# A minibinder against the VacJ family lipoprotein of Elioraea

The target is a VacJ family lipoprotein from Elioraea, and the sequence used may represent one domain of it. The binder was a 77-residue helical miniprotein.

Target sequence: MTSRLPLRAAAALGMLALLAACTTPPPASDPEARAEYFETNDPWEPTNRVLFFVNDGIDTLLLRPAAEAYRIFVPPPIRAGIGNVIDNLLLPRSALNSLMQGNTTLAGQNAARFVINSTLGVGGIIDLASDMGIEGRFEDFGQTLAIWAGTTNGGPYLVLPVLGPSNLRDTFGRAMDMVTDPFTYILSPDARLVRTGVSVVDTREQLIEPLDALRASSLDYYAATRSAYIQQRERDIRNEGRVQRRFFNWEGEIRVGPQR

Starting binder: SLKEAIKKVKKLLKFKADYVDDKEFKKIYKKRIKEVEKAKSKDKLNGLVFIYKIEDEGTGDPEIEEAYKEAAKILAQ

Modelled complex:
Amino acid sequence: MTSRLPLRAAAALGMLALLAACTTPPPASDPEARAEYFETNDPWEPTNRVLFFVNDGIDTLLLRPAAEAYRIFVPPPIRAGIGNVIDNLLLPRSALNSLMQGNTTLAGQNAARFVINSTLGVGGIIDLASDMGIEGRFEDFGQTLAIWAGTTNGGPYLVLPVLGPSNLRDTFGRAMDMVTDPFTYILSPDARLVRTGVSVVDTREQLIEPLDALRASSLDYYAATRSAYIQQRERDIRNEGRVQRRFFNWEGEIRVGPQR
Amino acid sequence: SLKEAIKKVKKLLKFKADYVDDKEFKKIYKKRIKEVEKAKSKDKLNGLVFIYKIEDEGTGDPEIEEAYKEAAKILAQ
Repeated sequence: MTSRLPLRAAAALGMLALLAACTTPPPASDPEARAEYFETNDPWEPTNRVLFFVNDGIDTLLLRPAAEAYRIFVPPPIRAGIGNVIDNLLLPRSALNSLMQGNTTLAGQNAARFVINSTLGVGGIIDLASDMGIEGRFEDFGQTLAIWAGTTNGGPYLVLPVLGPSNLRDTFGRAMDMVTDPFTYILSPDARLVRTGVSVVDTREQLIEPLDALRASSLDYYAATRSAYIQQRERDIRNEGRVQRRFFNWEGEIRVGPQR
Repeated sequence: SLKEAIKKVKKLLKFKADYVDDKEFKKIYKKRIKEVEKAKSKDKLNGLVFIYKIEDEGTGDPEIEEAYKEAAKILAQ
């Protein structure tokens, strides 16, 4: 009898315990609770909470301190320029997704913003297109899938390690964006890493106060974050909201609304 | 309670809508009041307040930011 038999049984029991971690709907006698359960659509909540806790630890130990240092050491005009360059790099992908959604007006606006800000805006440092009244929106493949399917429902809620809140649709959409984004092929691996790292820190700097406020106002920070993600993605898919930010996914969104 | 939190958040949004002189801002705040009225849980209301704070921080208006700090205090009660 080998010592590996107890280990295999322990592994099988561990895997069964993970599968049994799925939630169950509330009873039919409470229709309001059932409606909320299905609207939230978080059948893997116990696993998602563990991943959320890990992500929150990474944020507390690494992302928030890096964002605070960025805020302290990089003057506001320079941070604005950095943000504008990062946002400009997302415009070709957004134009492609706008076109795939059948929104040729938005596709043209996103393309025009990229051309204008890349040339007259000094490589994207200056958001000149906004001063000219050319508005755009960030679009991603998750939004394209939602429009093709005719629903804002993205399937089961997921917390991705390091990446944060998502769902099945948006997780697949992120993978498709990685292979369809022109800058995946134009930028060197080192340049893509720098782009991602700077984008994450810049976005987290903008989220310092909003996330602090969400944490302070919430009895259940996980559930509040899940609700915020679901509602934000619905607004994104419907092309609503005054200002769009790089949000949860660190990819940023073009501002829309009464900006000066 | 949820109804009390909604009422307090609506009051704050209405105050801000009346304070702002821009027609586009007033439309946005009035739409937000309607969204808050439809919130069926504290988590939904907290999510909406978070979204509004992010949308408005892009404007750089300190009065808007202070209004959302007040909303956060109300929800924490």

The site was mostly helical. It offered a nonpolar patch (L207, P210, L211, A213, L214), a stretch of small residues (S217, A223, A224, S227, A228), and a polar edge running from Q231 and Q232 to R235, E240 and R242, with E36 and E39 nearby. Those two glutamates and all residues numbered above 200 belong to the target; the others are the binder's unless stated. The starting binder laid its helix 3 along this site, with helix 2 beside the polar edge.

All structures and binding outcomes here came from computational prediction, and none was measured. Each round compared a variant with the parent, the best design up to that point. Swaps came in pairs, so explanations are inferences.

## Helix 3 and its neighbors

Round 1 made I51V/A76F, and predicted affinity went down sharply. I51 had rested against target Q231, Q232 and R235; the shorter valine traded Q231 for A228. A76 had only grazed A216 and S217, and phenylalanine found no lasting partner. The binder moved, and K53 came away from E209 and P210. Poorer filling at 51 may have contributed.

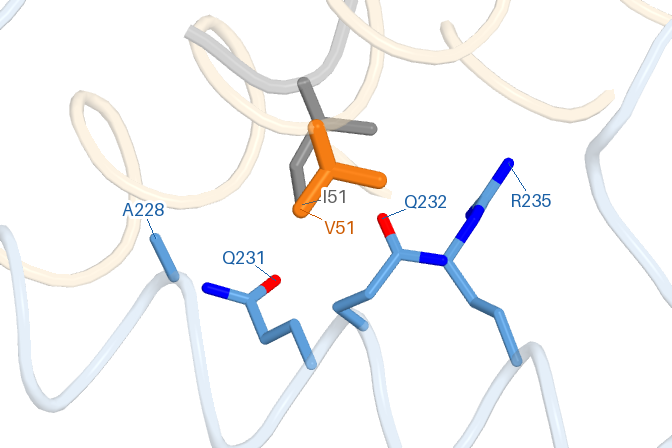
I51V beside target A228, Q231, Q232 and R235, with the old side chain gray, the new one orange and target residues blue. Each close-up shows one of several predicted models, with close polar atoms joined by dashes; the discussion ignores those that don't recur across predictions.

Round 2 introduced I28E/I54W, and what came out was a decline in predicted binding. Position 28 exchanged its packing against R242 for a salt bridge to R235, while W54 touched L207 and P210 as isoleucine had. The binder repositioned and lost the bridge from K31 to E240. Neither added bulk nor a new charge pair guaranteed a gain.

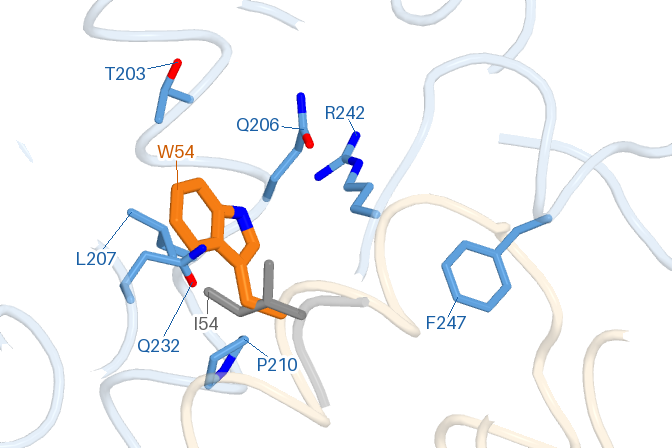
I54W with nearby target residues, including L207 and P210.

In round 3, modelled affinity after E35D/D43G was greatly reduced. Aspartate, one carbon shorter than glutamate, no longer bridged to R235. G43 kept the backbone hydrogen bond to S227 but had no side chain to set against A223 and A224. Glycine also tends to loosen helices, so either swap could have been costly.

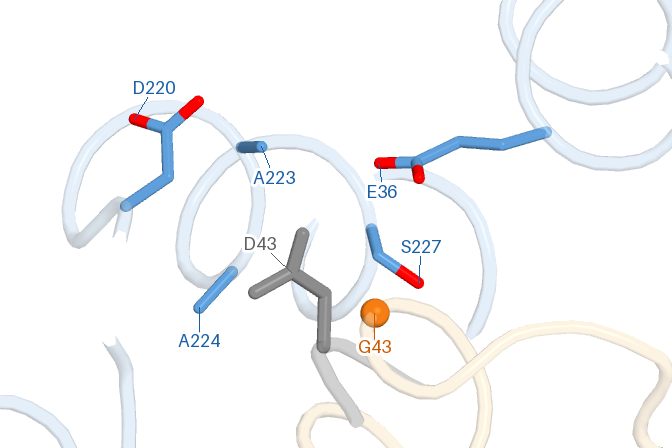
D43G near target A223, A224 and S227.

The round 4 binder, with L48K/D56S, was expected to bind less avidly than the parent. K48 still lay against Q231 and added a hydrogen bond to it, but S56 gave up the aspartate's salt bridge to R242. The new bond may have been a poor exchange for that charge pair.

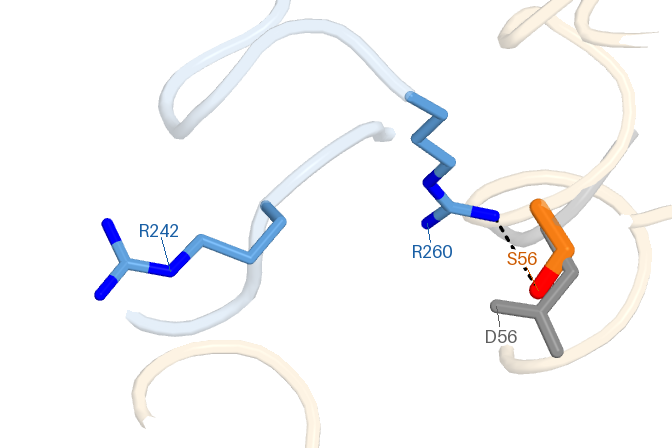
D56S with target R242 and R260.

Round 5 assessed K44E/I51V, which underperformed the parent in the prediction. K44 had formed a salt bridge with target E39, so glutamate put like charges together, although binder K40 picked up a bridge to E39. V51 again exchanged Q231 for A228. Both valine variants had now fallen short, though each had a second possible cause.

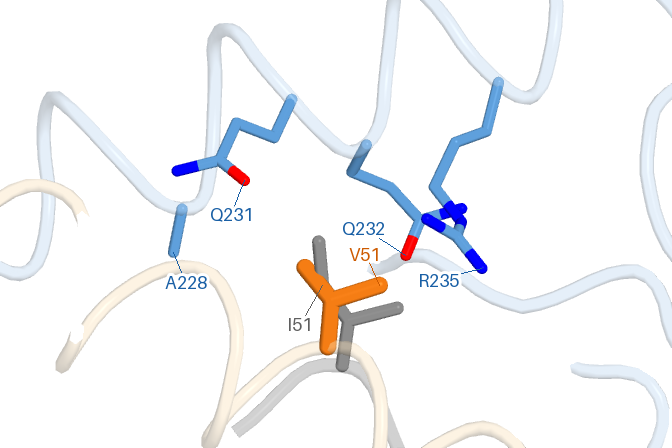
I51V among target A228, Q231, Q232 and R235.

## The flanks of the central helix

Predicted affinity for the round 6 variant, E35V/D43H, went down. H43 stayed against A223 and A224 and hydrogen-bonded to target E36, though the backbone bond to S227 disappeared. Uncharged V35 lost touch with the target. As in round 3, the bridge to R235 was gone, suggesting that position 35 needed both charge and reach.

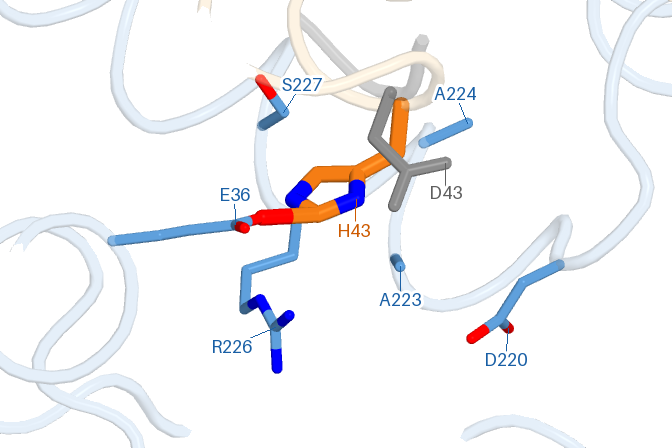
D43H near target E36, A223, A224 and S227.

Introducing N46A/G47S in round 7 brought no real shift in predicted binding. A46 still touched S217 but lacked the asparagine's hydrogen bonds. Where glycine had made only glancing contact, S47 bonded to the backbone of A224 and nestled against S227 and A228. The binder resettled toward L219, and gains and losses apparently balanced. The parent was kept.

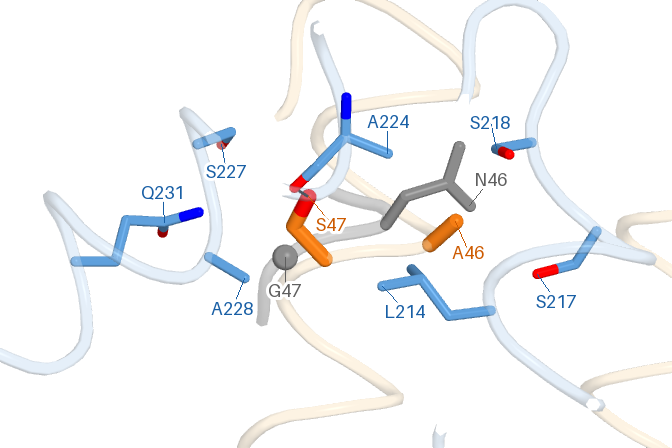
N46A and G47S near target S217, A224, S227 and A228.

## The middle of helix 3

Computed affinity after I51M/I54L, in round 8, was much reduced. M51 retained only Q232, while L54 left P210 and merely brushed L207. K53 also lost its hold on E209, P210 and A213. Both swaps preserved hydrophobicity, so side-chain shape probably mattered at one or both positions.

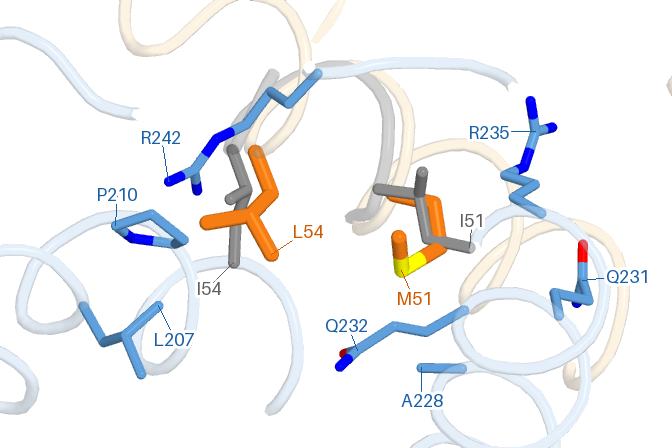
I51M and I54L with target L207, P210, Q231, Q232 and R235.

With I51F/E55M, the round 9 binder was expected to bind far less avidly than the parent. The model could not place it reliably, so its contacts are unknown. In the parent, both positions met R235. An aromatic ring may have crowded that spot, and methionine could not replace the salt bridge made by E55.

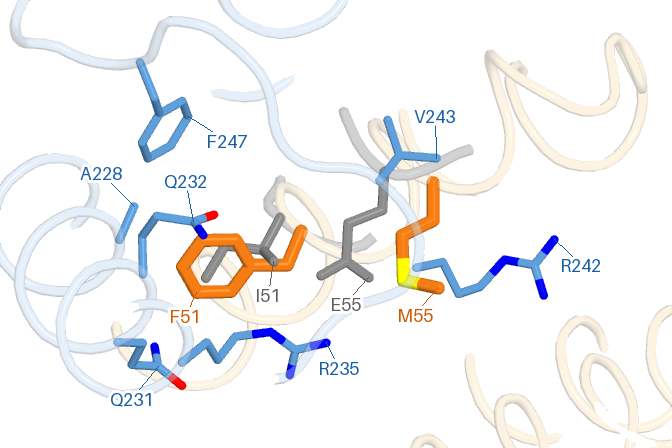
E55M and I51F laid onto the parent's pose, near target Q231, Q232, R235 and R242.

Round 10 assessed D43R/E55H, which fell far below the parent in predicted binding. Again no trustworthy arrangement emerged. D43 had sat close against A223 and A224, possibly a tight place for arginine, and histidine removed the negative charge that paired position 55 with R235.

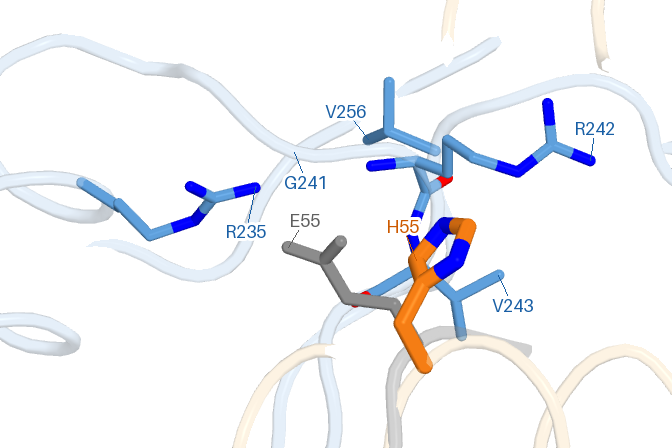
E55H laid onto the parent's pose, near target R235, G241 and R242.

Predicted affinity for S41G/K53P, in round 11, dropped steeply, and the binder's placement was uncertain. S41, in a loop, had hardly met target E36, whereas K53 had lain across E209, P210 and A213. Proline cannot donate a backbone hydrogen bond and may have disrupted the main binding helix.

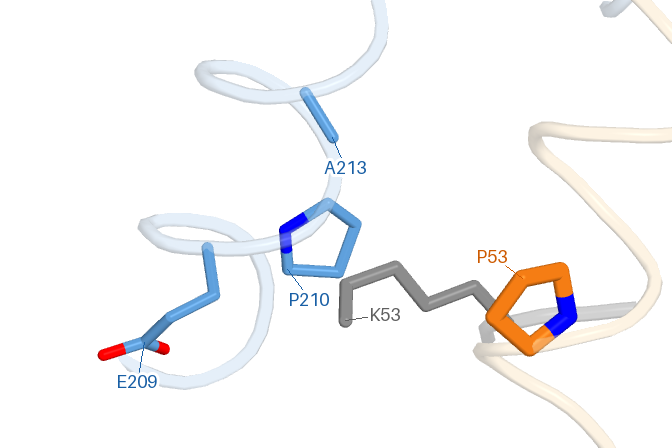
K53P beside target E209, P210 and A213.

## The rim and the nonpolar patch

Round 12 introduced L48M/L75P, and predicted binding was essentially unchanged. M48 only skimmed Q231, where leucine had packed, and P75 lost a marginal contact with S217. Neither contact seemed essential. This proline sat near the binder's C-terminus, where it had little helix to disturb. The parent stayed.

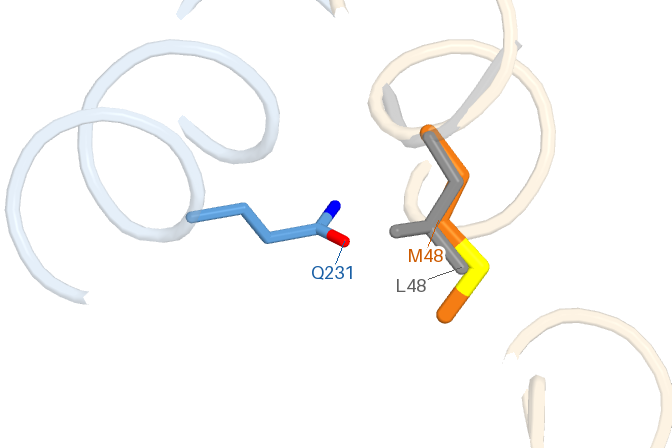
L48M beside target Q231.

In round 13, modelled affinity after E57M/Y68D was improved. Like the glutamate before it, M57 leaned on P210 from the loop after helix 3. Methionine plausibly suited that nonpolar ring better, and it removed a negative charge near E209. Position 68 had no persistent target contact either way. The binder moved and lost the K31 bridge to E240 and a hydrogen bond from N46 to S217, so the contacts alone did not explain the gain. This variant became the parent.

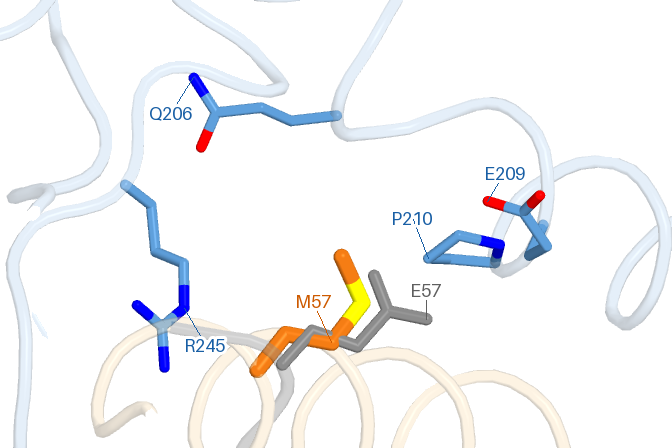
E57M near target Q206, E209 and P210.

The round 14 binder, adding K16M/K53W, was expected to bind more avidly than its parent. In that parent K53 touched only P210; tryptophan spread across E209, P210 and A213. Its broad ring probably covered this surface better, although K16M, away from the interface, may have acted indirectly. N46 regained its bond to S217, A76 settled against S217, and E55 added a backbone hydrogen bond with R242. Both swaps were carried forward.

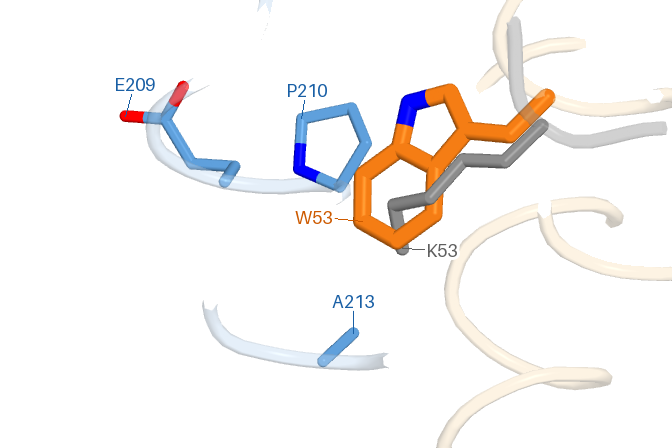
K53W against target E209, P210 and A213.

## The polar edge and the serine stretch

Round 15 assessed E55I/A76F, which badly underperformed the new parent in the prediction. I55 lost both the R235 salt bridge and the backbone bond with R242, leaving only faint contacts. F76 lay against A216, where alanine had met S217. The result fitted a need for an acid at 55, but A76F had also been present in round 1's large decline.

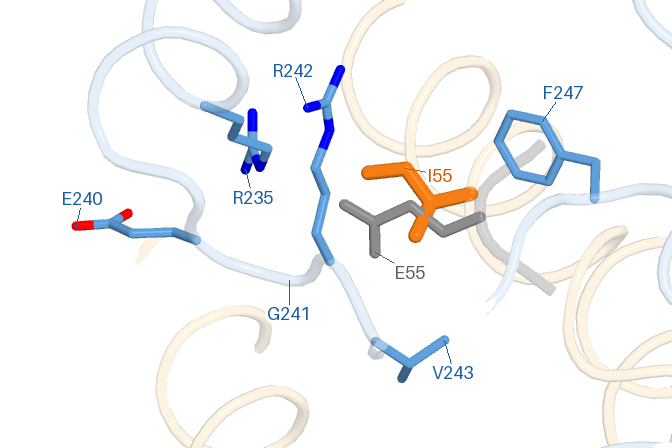
E55I near target R235, G241, R242 and F247.

Predicted affinity for N46S/I54L, in round 16, stayed about the same. S46 preserved hydrogen bonding to S217, though not to S218. L54 kept L207 and exchanged F248 for P210 and W250. Leucine was therefore tolerable in this setting, which hinted that I51M had been the larger problem in round 8. Neither swap was kept.

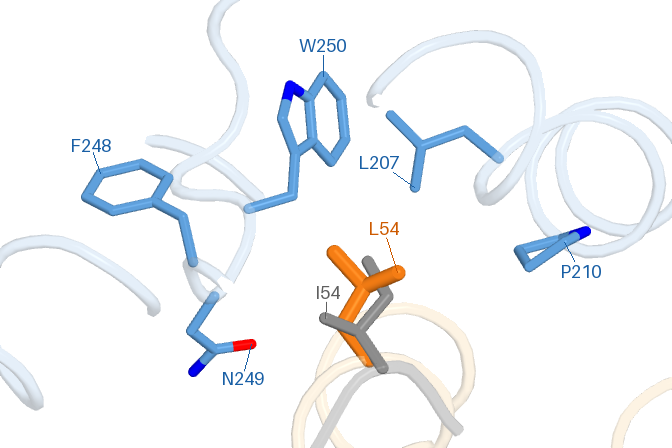
I54L among target L207, P210, F248 and W250.

Introducing E35D/I64P in round 17 produced a large decline in predicted binding. Once more, aspartate made only slight contact with R235 and formed no salt bridge. Position 64 had no lasting target contact before or after, but proline there could have distorted helix 4 and added to the loss.

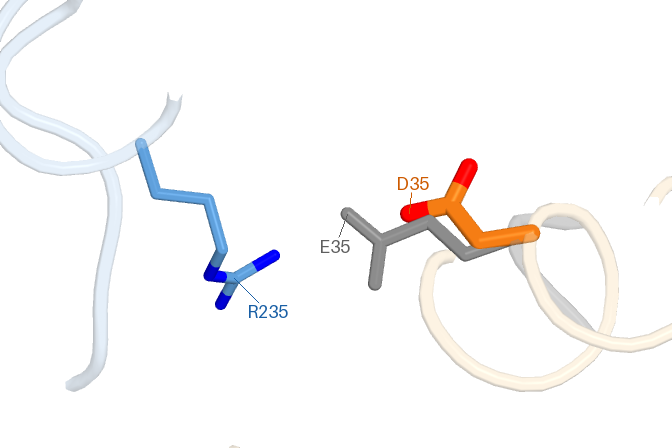
E35D beside target R235.

In round 18, computed affinity after I51R/T59S was sharply reduced. R51 still reached Q231, Q232 and R235, but brought a positive charge next to R235. Position 59 merely swapped a fleeting contact with R242 for one with R255. Repulsion at 51 was the likelier cause.

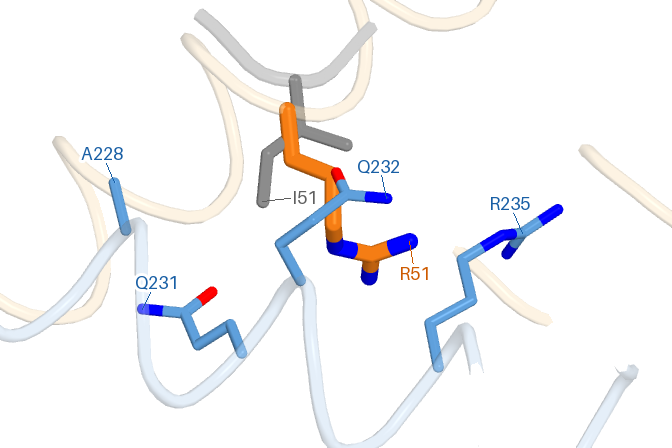
I51R among target A228, Q231, Q232 and R235.

## What this target wants from a binder

The best design was the round 14 variant, carrying K16M/K53W/E57M/Y68D. It was predicted to bind far better than the starting binder, and its interface was modelled with confidence.

Final binder: SLKEAIKKVKKLLKFMADYVDDKEFKKIYKKRIKEVEKAKSKDKLNGLVFIYWIEDMGTGDPEIEEADKEAAKILAQ

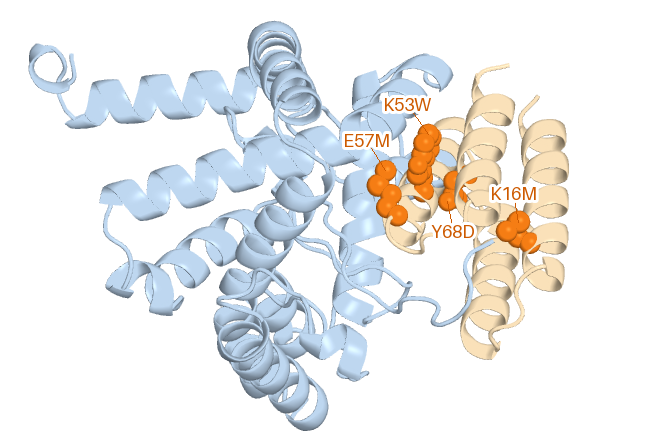
The final complex, with the target pale blue, the binder pale orange and side chains that differ from the start shown as orange spheres.

The predictions favored an intact helix 3 with nonpolar side chains over the target's L207 to L214 patch. F50, which was never varied, covered P210, L211 and L214. Tryptophan at 53 and methionine at 57 each accompanied a gain, though neither was tested alone. Position 54 accepted isoleucine or, in one setting, leucine.

At the polar edge, the predictions favored isoleucine at 51, against Q231, Q232 and R235, and glutamates at 35 and 55, bridging to R235. Every variant that replaced one of these fared worse. With thinner evidence, they also favored keeping D43 against A223 and A224, K44 opposite E39, and D56 near R242. Positions 46 to 48 were more forgiving.

The changes to avoid, by these predictions, were shortening or neutralizing the acids facing R235, placing a positive charge beside that arginine, altering the shape at 51, putting phenylalanine at 76, and inserting proline well inside a helix.